# Editing a minibinder against EngB

The target was the probable GTP-binding protein EngB from Pseudorhodoferax.

Target sequence: MTAPASAAAAPAPSAAAVATGWLHTARFLTTAPQLQFLPALEVPEIAFVGRSNAGKSTCINTLTQQKQLAFASKKPGRTQHINLFALGKQGVTDAVLADLPGYGYAAVPKADKVRWQQVMANYLVTRENLQGIVLLCDPRLGLTELDEVLLEVVRPRVEQGLKFLLLLTKADKLTRMEASKALAIAKLNAGGGEAMLFSALKRQGIDAASQLLWRWAHPEAAAPAPAQ

Starting binder: MIEKAKQLFKAYKLLFYHYYFIDSDDEFDEEDYEAYEKYLSEIEEKFLDTLEKKPELDIQEWINLLNDMFNDLYEKLEKAKKEREER

The predicted pose of the binder on its target:
Amino acid sequence: MTAPASAAAAPAPSAAAVATGWLHTARFLTTAPQLQFLPALEVPEIAFVGRSNAGKSTCINTLTQQKQLAFASKKPGRTQHINLFALGKQGVTDAVLADLPGYGYAAVPKADKVRWQQVMANYLVTRENLQGIVLLCDPRLGLTELDEVLLEVVRPRVEQGLKFLLLLTKADKLTRMEASKALAIAKLNAGGGEAMLFSALKRQGIDAASQLLWRWAHPEAAAPAPAQ
Amino acid sequence: MIEKAKQLFKAYKLLFYHYYFIDSDDEFDEEDYEAYEKYLSEIEEKFLDTLEKKPELDIQEWINLLNDMFNDLYEKLEKAKKEREER
């Protein structure tokens, strides 16, 4: 009999598999009506923002591979919260996702809208561990005026290193030419940030978005080797 | 801190304008916008005065102060609008 073969190491998971496996660990952490009730965290935080009907909950659930994660954390009605989801294997949290209240045309009391502007401003400007923002936009509707306001609000932090992704949702509803045009416009609006096409239905853009979020949360793991 | 307070004030102003005027079912006329400009100018003067006189405020103190200023703005605008509609 020949000598036994040396133990072959299992192939390292692809970058996509690492990122999607990490996102699959998502679990509800907490909910808060205002910034002051959120825990002070030292792990990277990635915020999802967008109009109520831009597909934000579907996007979060698709990326985390959990059908009800974002939907279960929200109730229709008068109160909107910031929801945090912890990420990390074996119960060790290494990042969080923040699902911010949807904005735009919604049937909510005017007083709640005033509270929302304060919560949004406070979070976007002052949340210390915020590492990146994913702004969801339906490219058939284009950037709304509020989307543009949010871009202006976050621009100073983006210029100082805050990560930014403009995620064009429902890309399956575009022709190839419409998608190319929408992506080109989105790249201009993202400034120094990123832009991507995304479709939960066709599972388009999932690996690319997942890998970007992984790199945002693990900057040392993603850094290129220094020249030496 | 001063730069962060300025960023926060700008964010409050931009988002308030959108939520109050643009994302609203109410109808607004020139007097509503004139009242806004007047009251916002008063708030901006107070904000700049506070920046000069109280540089030691921390971020939570700034948040509380700006919440108070913009809640007062909201109430003043609603009161002025109601009074004009009743004339």

Every structure and effect reported here came from computational prediction rather than measurement.

## Design 1: L8F and A11Q

In the binder's first helix, Leu8 lay against the target's Val125 and Thr126, and Ala11 against its Ala121 and Val153. With L8F and A11Q in place, the binder was predicted to fall far short of the starting design, which remained the incumbent, or best so far. No reliable bound arrangement emerged. Either larger side chain may have crowded this mostly nonpolar patch.

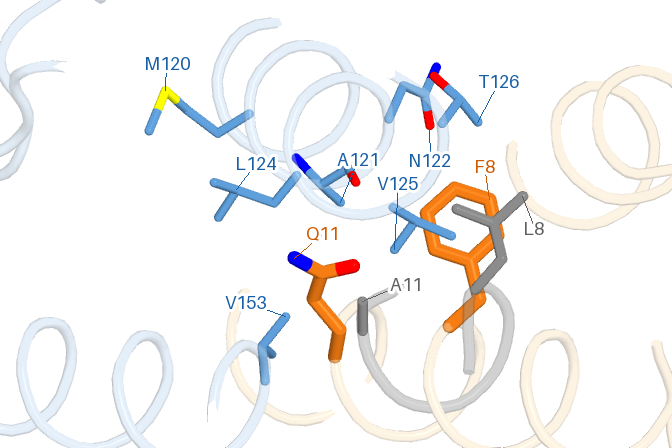
A11Q and L8F near the target's Ala121, Val125, Thr126 and Val153, with old side chains gray, new ones orange and target residues blue. In every panel, a dashed line is a polar contact in that particular model; the text goes by what most predictions agree on, which may be fewer bonds.

## Design 2: Q7N and D23N

The binder's Gln7 touched the target's Pro156, while Asp23, in a loop, made a salt bridge and a backbone hydrogen bond to the target's Lys113. Introduced into the incumbent, Q7N and D23N produced no net change in predicted binding and were not kept. Asn7 still reached Pro156. Asn23 retained the hydrogen bond and met the target's Gly104, suggesting that the salt bridge was dispensable.

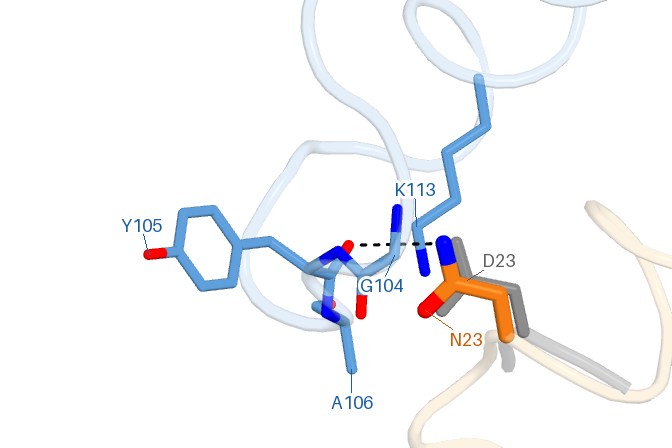
D23N with the target's Gly104, Tyr105, Ala106 and Lys113.

## Design 3: L8M, L15S and Y20F

Besides Leu8, this design changed the binder's Leu15, which nestled among the target's Gln117, Met120, Ala121 and Val149, and Tyr20, which grazed its Lys110. The predicted outcome, relative to the incumbent, was a large loss. Met8 preserved leucine's contacts and Phe20 rested on Lys110, but Ser15 reached only Gln117. A small polar residue probably left a hydrophobic hollow unfilled, though its effect was not isolated.

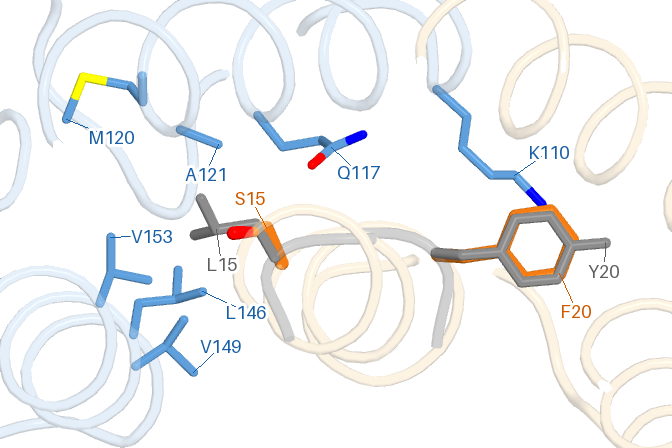
L15S and Y20F with the target's Lys110, Gln117, Met120, Ala121 and Val149.

## Design 4: A11G, D26N and Y74K

Along with Ala11, the edits replaced two binder residues facing the target's Lys110: Asp26, a loop residue salt-bridged to it, and Tyr74 in the third helix, which also touched the target's Val114. They left the modelled hold on the target looser than the incumbent's. Gly11 scarcely reached alanine's partners, and neither Asn26 nor Lys74 kept a stable contact. The missing methyl group, glycine's poor helix propensity or a less favorable charge near Lys110 could each have contributed.

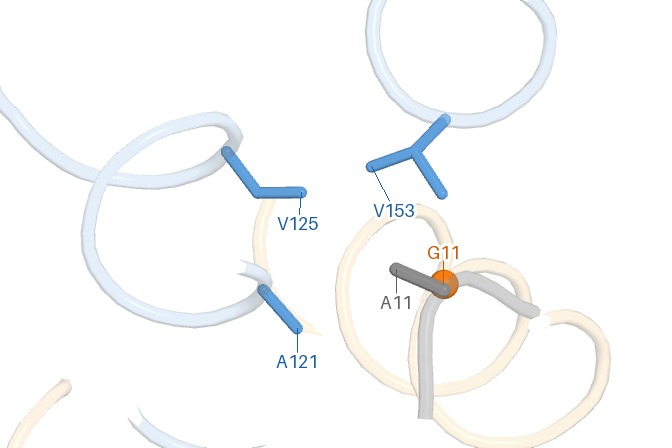
A11G with the target's Ala121, Val125 and Val153.

## Design 5: F16Y and E78S

The binder's Phe16 brushed the target's Gln117, and Glu78, in the third helix, formed a salt bridge with its Lys110. With F16Y and E78S, the binder appeared in prediction to match the incumbent, which stayed. Tyr16 settled against the target's Val114 and Gln117, while Ser78 lost contact. New hydrogen bonds to Lys110 from the binder's Tyr20 and Ser24 may have compensated.

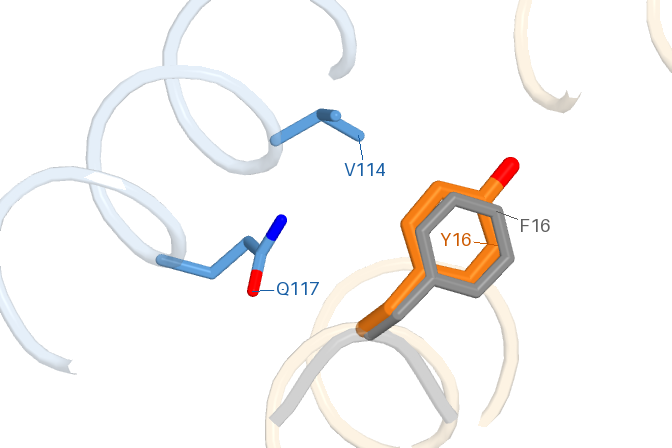
F16Y with the target's Val114 and Gln117.

## Design 6: L8F and Y19Q

The binder's Leu8 was changed together with Tyr19, whose ring lay among the target's Lys113, Trp116, Gln117 and Leu146. The pair produced a large loss in predicted binding. Phe8 still met Val125 and Thr126. Gln19 hydrogen-bonded to the Lys113 backbone and touched Trp116, but gave up Gln117 and Leu146. Lost hydrophobic packing was a plausible cause, but L8F had already appeared in one large loss.

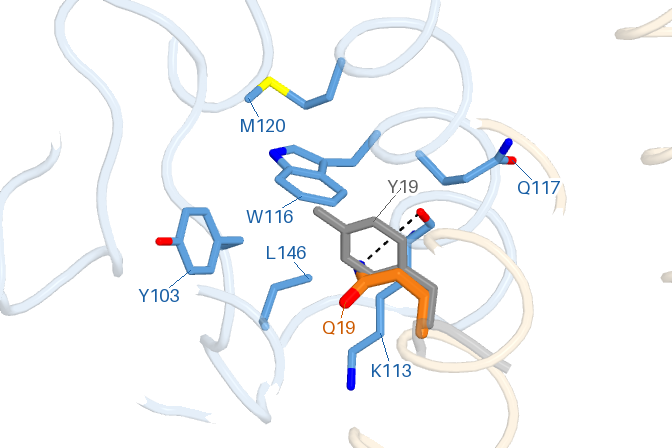
Y19Q with the target's Lys113, Trp116, Gln117 and Leu146.

## Design 7: H18F and Y74L

The binder's His18 rested on the target's Glu145 and Leu146, and Tyr74 on its Lys110 and Val114. The computed outcome of H18F and Y74L was a wash, so the incumbent stood. Phe18 kept the same partners, and Leu74 added the target's Ala111. Position 74 apparently needed no aromatic ring, perhaps because leucine could also cover valine and the hydrocarbon stem of lysine.

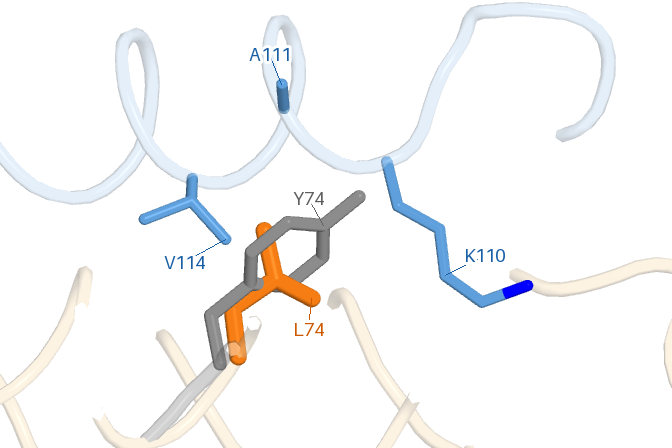
Y74L with the target's Lys110, Ala111 and Val114.

## Design 8: A11P and D26S

These edits replaced the binder's Ala11, set against the target's Ala121 and Val153, and Asp26, paired with its Lys110. They left the predicted hold far looser than the incumbent's. Pro11 traded Ala121 for Val125, and the binder's Lys4, Gln7 and Lys10 all lost packing contacts. Proline lacks a backbone amide hydrogen and probably distorted the helix, although Ser26 also reduced a salt bridge to a hydrogen bond.

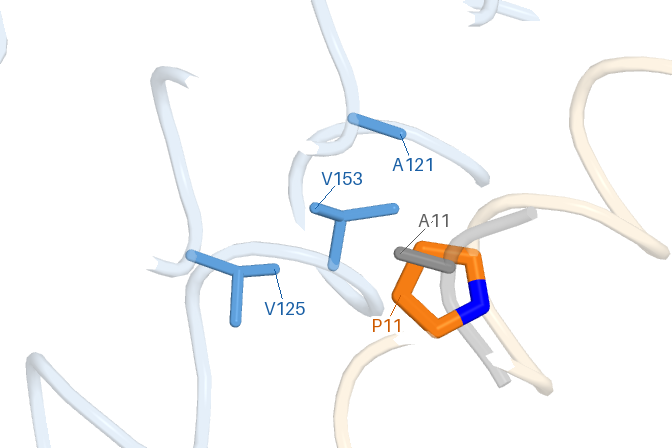
A11P with the target's Ala121, Val125 and Val153.

## Design 9: Q7R, Y19L and N67D

The binder's Gln7 touched the target's Pro156, Tyr19 sat by its Trp116 and Leu146, and Asn67, in the third helix, leaned on its Gln118. With all three replaced, the binder appeared to equal the incumbent in predicted binding, without displacing it. Arg7 kept Pro156, and Asp67 added a backbone hydrogen bond with Gln118. Leu19 touched only Gln117 and Leu146, suggesting that a smaller nonpolar residue could suffice there.

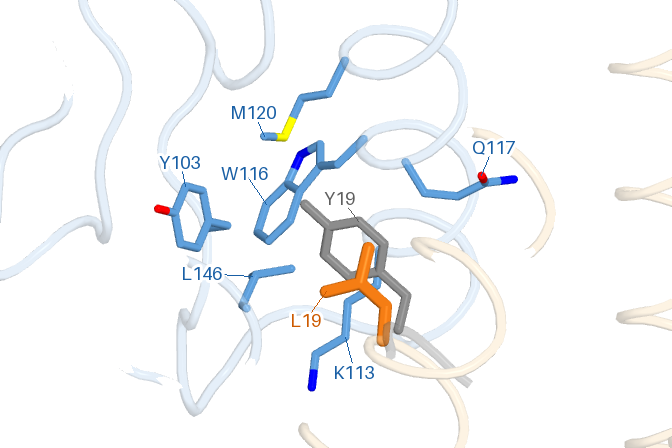
Y19L with the target's Lys113, Trp116, Gln117 and Leu146.

## Design 10: L8F, L15I and F70Y

The binder's Leu8 and Leu15 occupied the patches around the target's Val125 and Met120, while Phe70 only skimmed its Gln117 and Gln118. Introduced into the incumbent, the three edits produced a large predicted loss. No dependable pose was found, so contacts could not explain it. Isoleucine branches close to the backbone and may have fitted poorly, but L8F was again present.

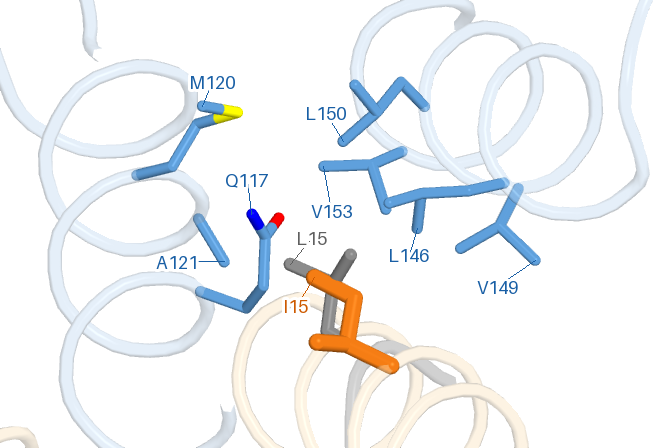
L15I with the target's Gln117, Met120, Ala121 and Val149.

## Design 11: L8F, K10D and E78T

Here Leu8 changed alongside two salt-bridging binder residues, Lys10, paired with the target's Glu152, and Glu78, paired with its Lys110. The computed outcome was a large loss against the incumbent, and the binder's placement was again uncertain. Asp10 would have set a negative charge beside Glu152, inviting repulsion. Removing the Glu78 bridge had been tolerated in design 5, making E78T the weakest suspect.

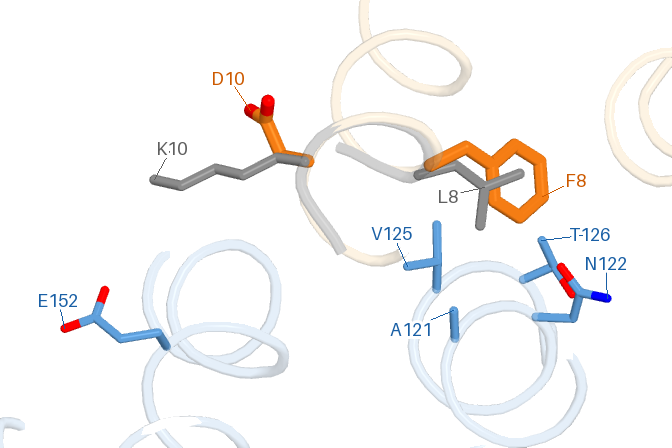
L8F and K10D with the target's Val125, Thr126 and Glu152.

## Design 12: H18T, Y19L and D26E

The binder's His18 and Tyr19 flanked the target's Leu146, and Asp26 paired with its Lys110. These edits left the predicted hold tighter, and this design became the incumbent. Thr18 added the target's Val149 to histidine's contacts, Leu19 kept all four of tyrosine's partners, and Glu26 packed against Lys110 while preserving the salt bridge. Compact side chains may have seated the helix better, and glutamate offered extra reach, but no single edit could be credited.

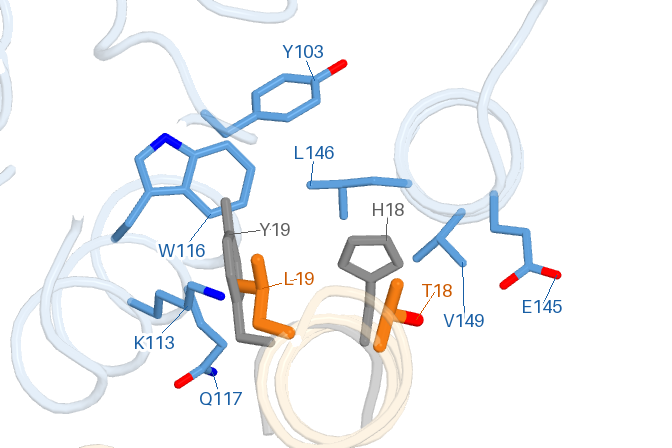
Y19L and H18T with the target's Lys113, Trp116, Gln117, Glu145, Leu146 and Val149.

## Design 13: T18N and I59S

In the new incumbent, Thr18 touched the target's Glu145, Leu146 and Val149, and Ile59, in the third helix, touched its Thr126. With T18N and I59S, the binder was predicted to underperform, and the edits were dropped. Asn18 lost Glu145, Ser59 hardly reached Thr126, and the binder's Leu19 left the target's Trp116. Both edits removed nonpolar surface, which probably weakened packing.

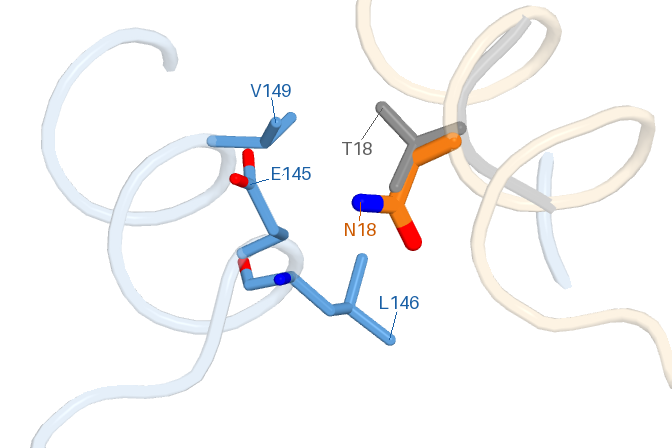
T18N with the target's Glu145, Leu146 and Val149.

## Design 14: L14F and I22V

The binder's Leu14 lay on the target's Glu152, and Ile22 on its Glu145. L14F and I22V produced a loss in modelled binding relative to the incumbent. Val22 kept its partner, but Phe14 shifted to the target's Val149, and the salt bridge between the binder's Lys10 and Glu152 disappeared. The ring may have disturbed this edge of the interface, though the shorter valine could also have mattered.

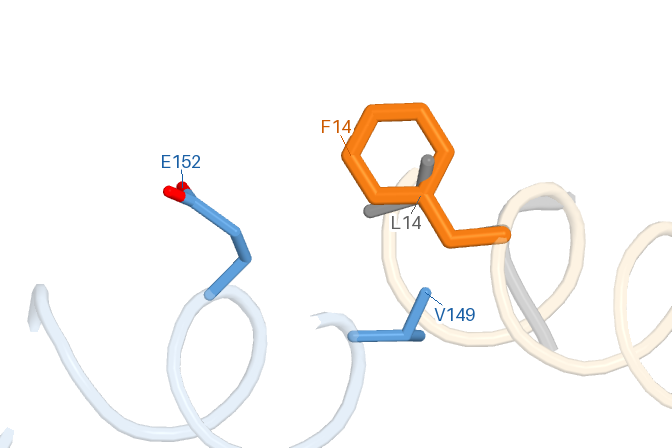
L14F with the target's Val149 and Glu152.

## Design 15: L15F, Q60H and Y74I

In the incumbent, Leu15 reached the target's Leu150 and Val153 as well as its earlier partners. The binder's Gln60 hydrogen-bonded to the target's Gln36, and Tyr74 covered its Lys110, Ala111 and Val114. The predicted outcome was a wash, and the edits were not kept. Phe15 added the target's Trp116 and Leu124, His60 lost contact, and Ile74 let go of Ala111. The hollow evidently had room for a ring, although any benefit may have been offset elsewhere.

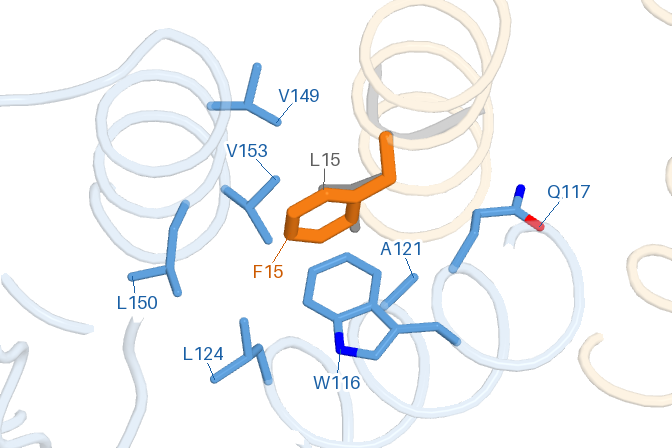
L15F with the target's Trp116, Ala121, Leu124, Val149, Leu150 and Val153.

## Design 16: L8A and F70L

The binder's Leu8 now spanned the target's Ala121, Val125 and Thr126, while Phe70 lightly touched its Val114, Gln117 and Gln118. L8A and F70L left the computed hold far looser than the incumbent's. Leu70 packed against those three residues, but Ala8 reached only Val125, and the binder's Lys4 lost its hydrogen bond to the Val125 backbone. Alanine was probably too small to anchor this end of the helix, although F70L could have disturbed the binder's own packing.

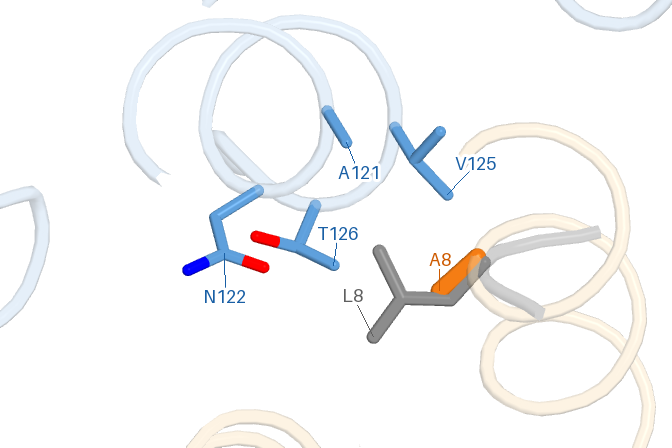
L8A with the target's Ala121, Asn122, Val125 and Thr126.

## Design 17: Y12H and N71E

The binder's Tyr12 lay against the target's Gln117, Gln118, Ala121 and Asn122, hydrogen-bonding to the last, and Asn71 hydrogen-bonded to Gln118. With Y12H and N71E, the binder was predicted to outbind the incumbent and replaced it. His12 hydrogen-bonded to both Gln117 and Asn122, Glu71 kept the bond to Gln118, and the binder's Asn67 gained one to Asn122. A richer network among these amides may have outweighed lost contacts at the binder's Leu15 and Gln60, though the two edits were not separated.

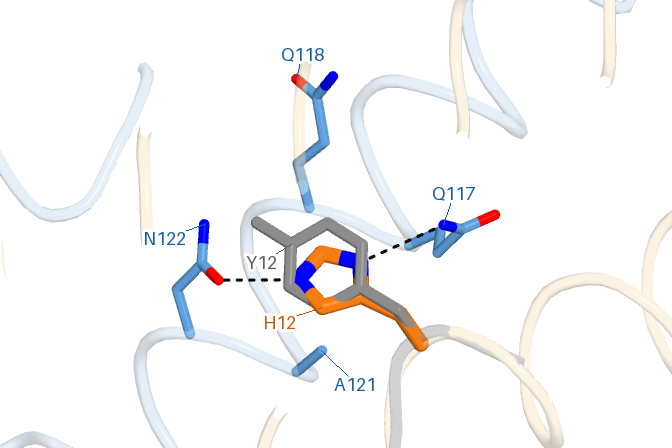
Y12H with the target's Gln117, Gln118, Ala121 and Asn122.

## What the predictions favored

Design 17 was the best overall, carrying Y12H, H18T, Y19L, D26E and N71E. Its modelled interface was confident, and its predicted binding was far better than the starting design's.

Final binder: MIEKAKQLFKAHKLLFYTLYFIDSDEEFDEEDYEAYEKYLSEIEEKFLDTLEKKPELDIQEWINLLNDMFEDLYEKLEKAKKEREER

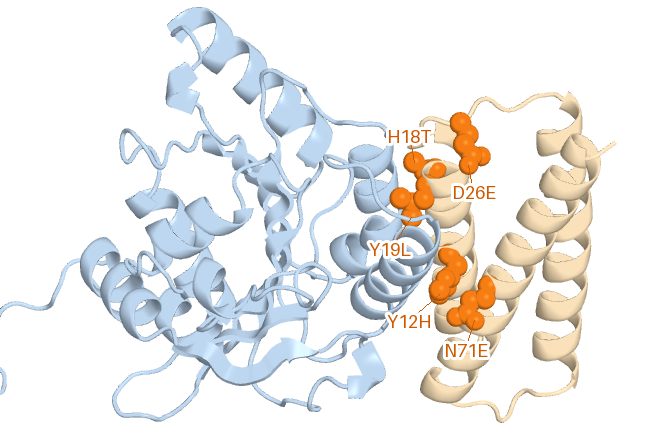
The final complex, with the target pale blue, the binder pale orange and side chains that differ from the start as orange spheres.

Because edits always came in groups, each preference remained an inference. The binder's first helix carried most of the interface. The predictions favored leucine at position 8 against the target's Val125 and Thr126, alanine at 11 against Ala121 and Val153, and leucine or phenylalanine at 15 near Met120 and Val149. Around the target's Leu146, they favored threonine at 18 together with leucine at 19.

Polar partners surrounded this core. The predictions favored histidine at binder position 12 with glutamate at 71 facing the target's Gln117, Gln118 and Asn122, lysine at 10 opposite Glu152, and glutamate at 26 opposite Lys110. Position 74 accepted tyrosine, leucine or isoleucine, position 7 tolerated other polar residues, and the charges at 23 and 78 seemed optional.

The changes to avoid were those seen only in designs with weaker predicted binding. Chief among them were phenylalanine, methionine or alanine at binder position 8, glutamine, glycine or proline at 11, and serine or isoleucine at 15. Reversing the charge at 10, removing it at 26, adding a ring at 14, and making the packing residues at 19, 59 or 74 more polar also accompanied predicted losses.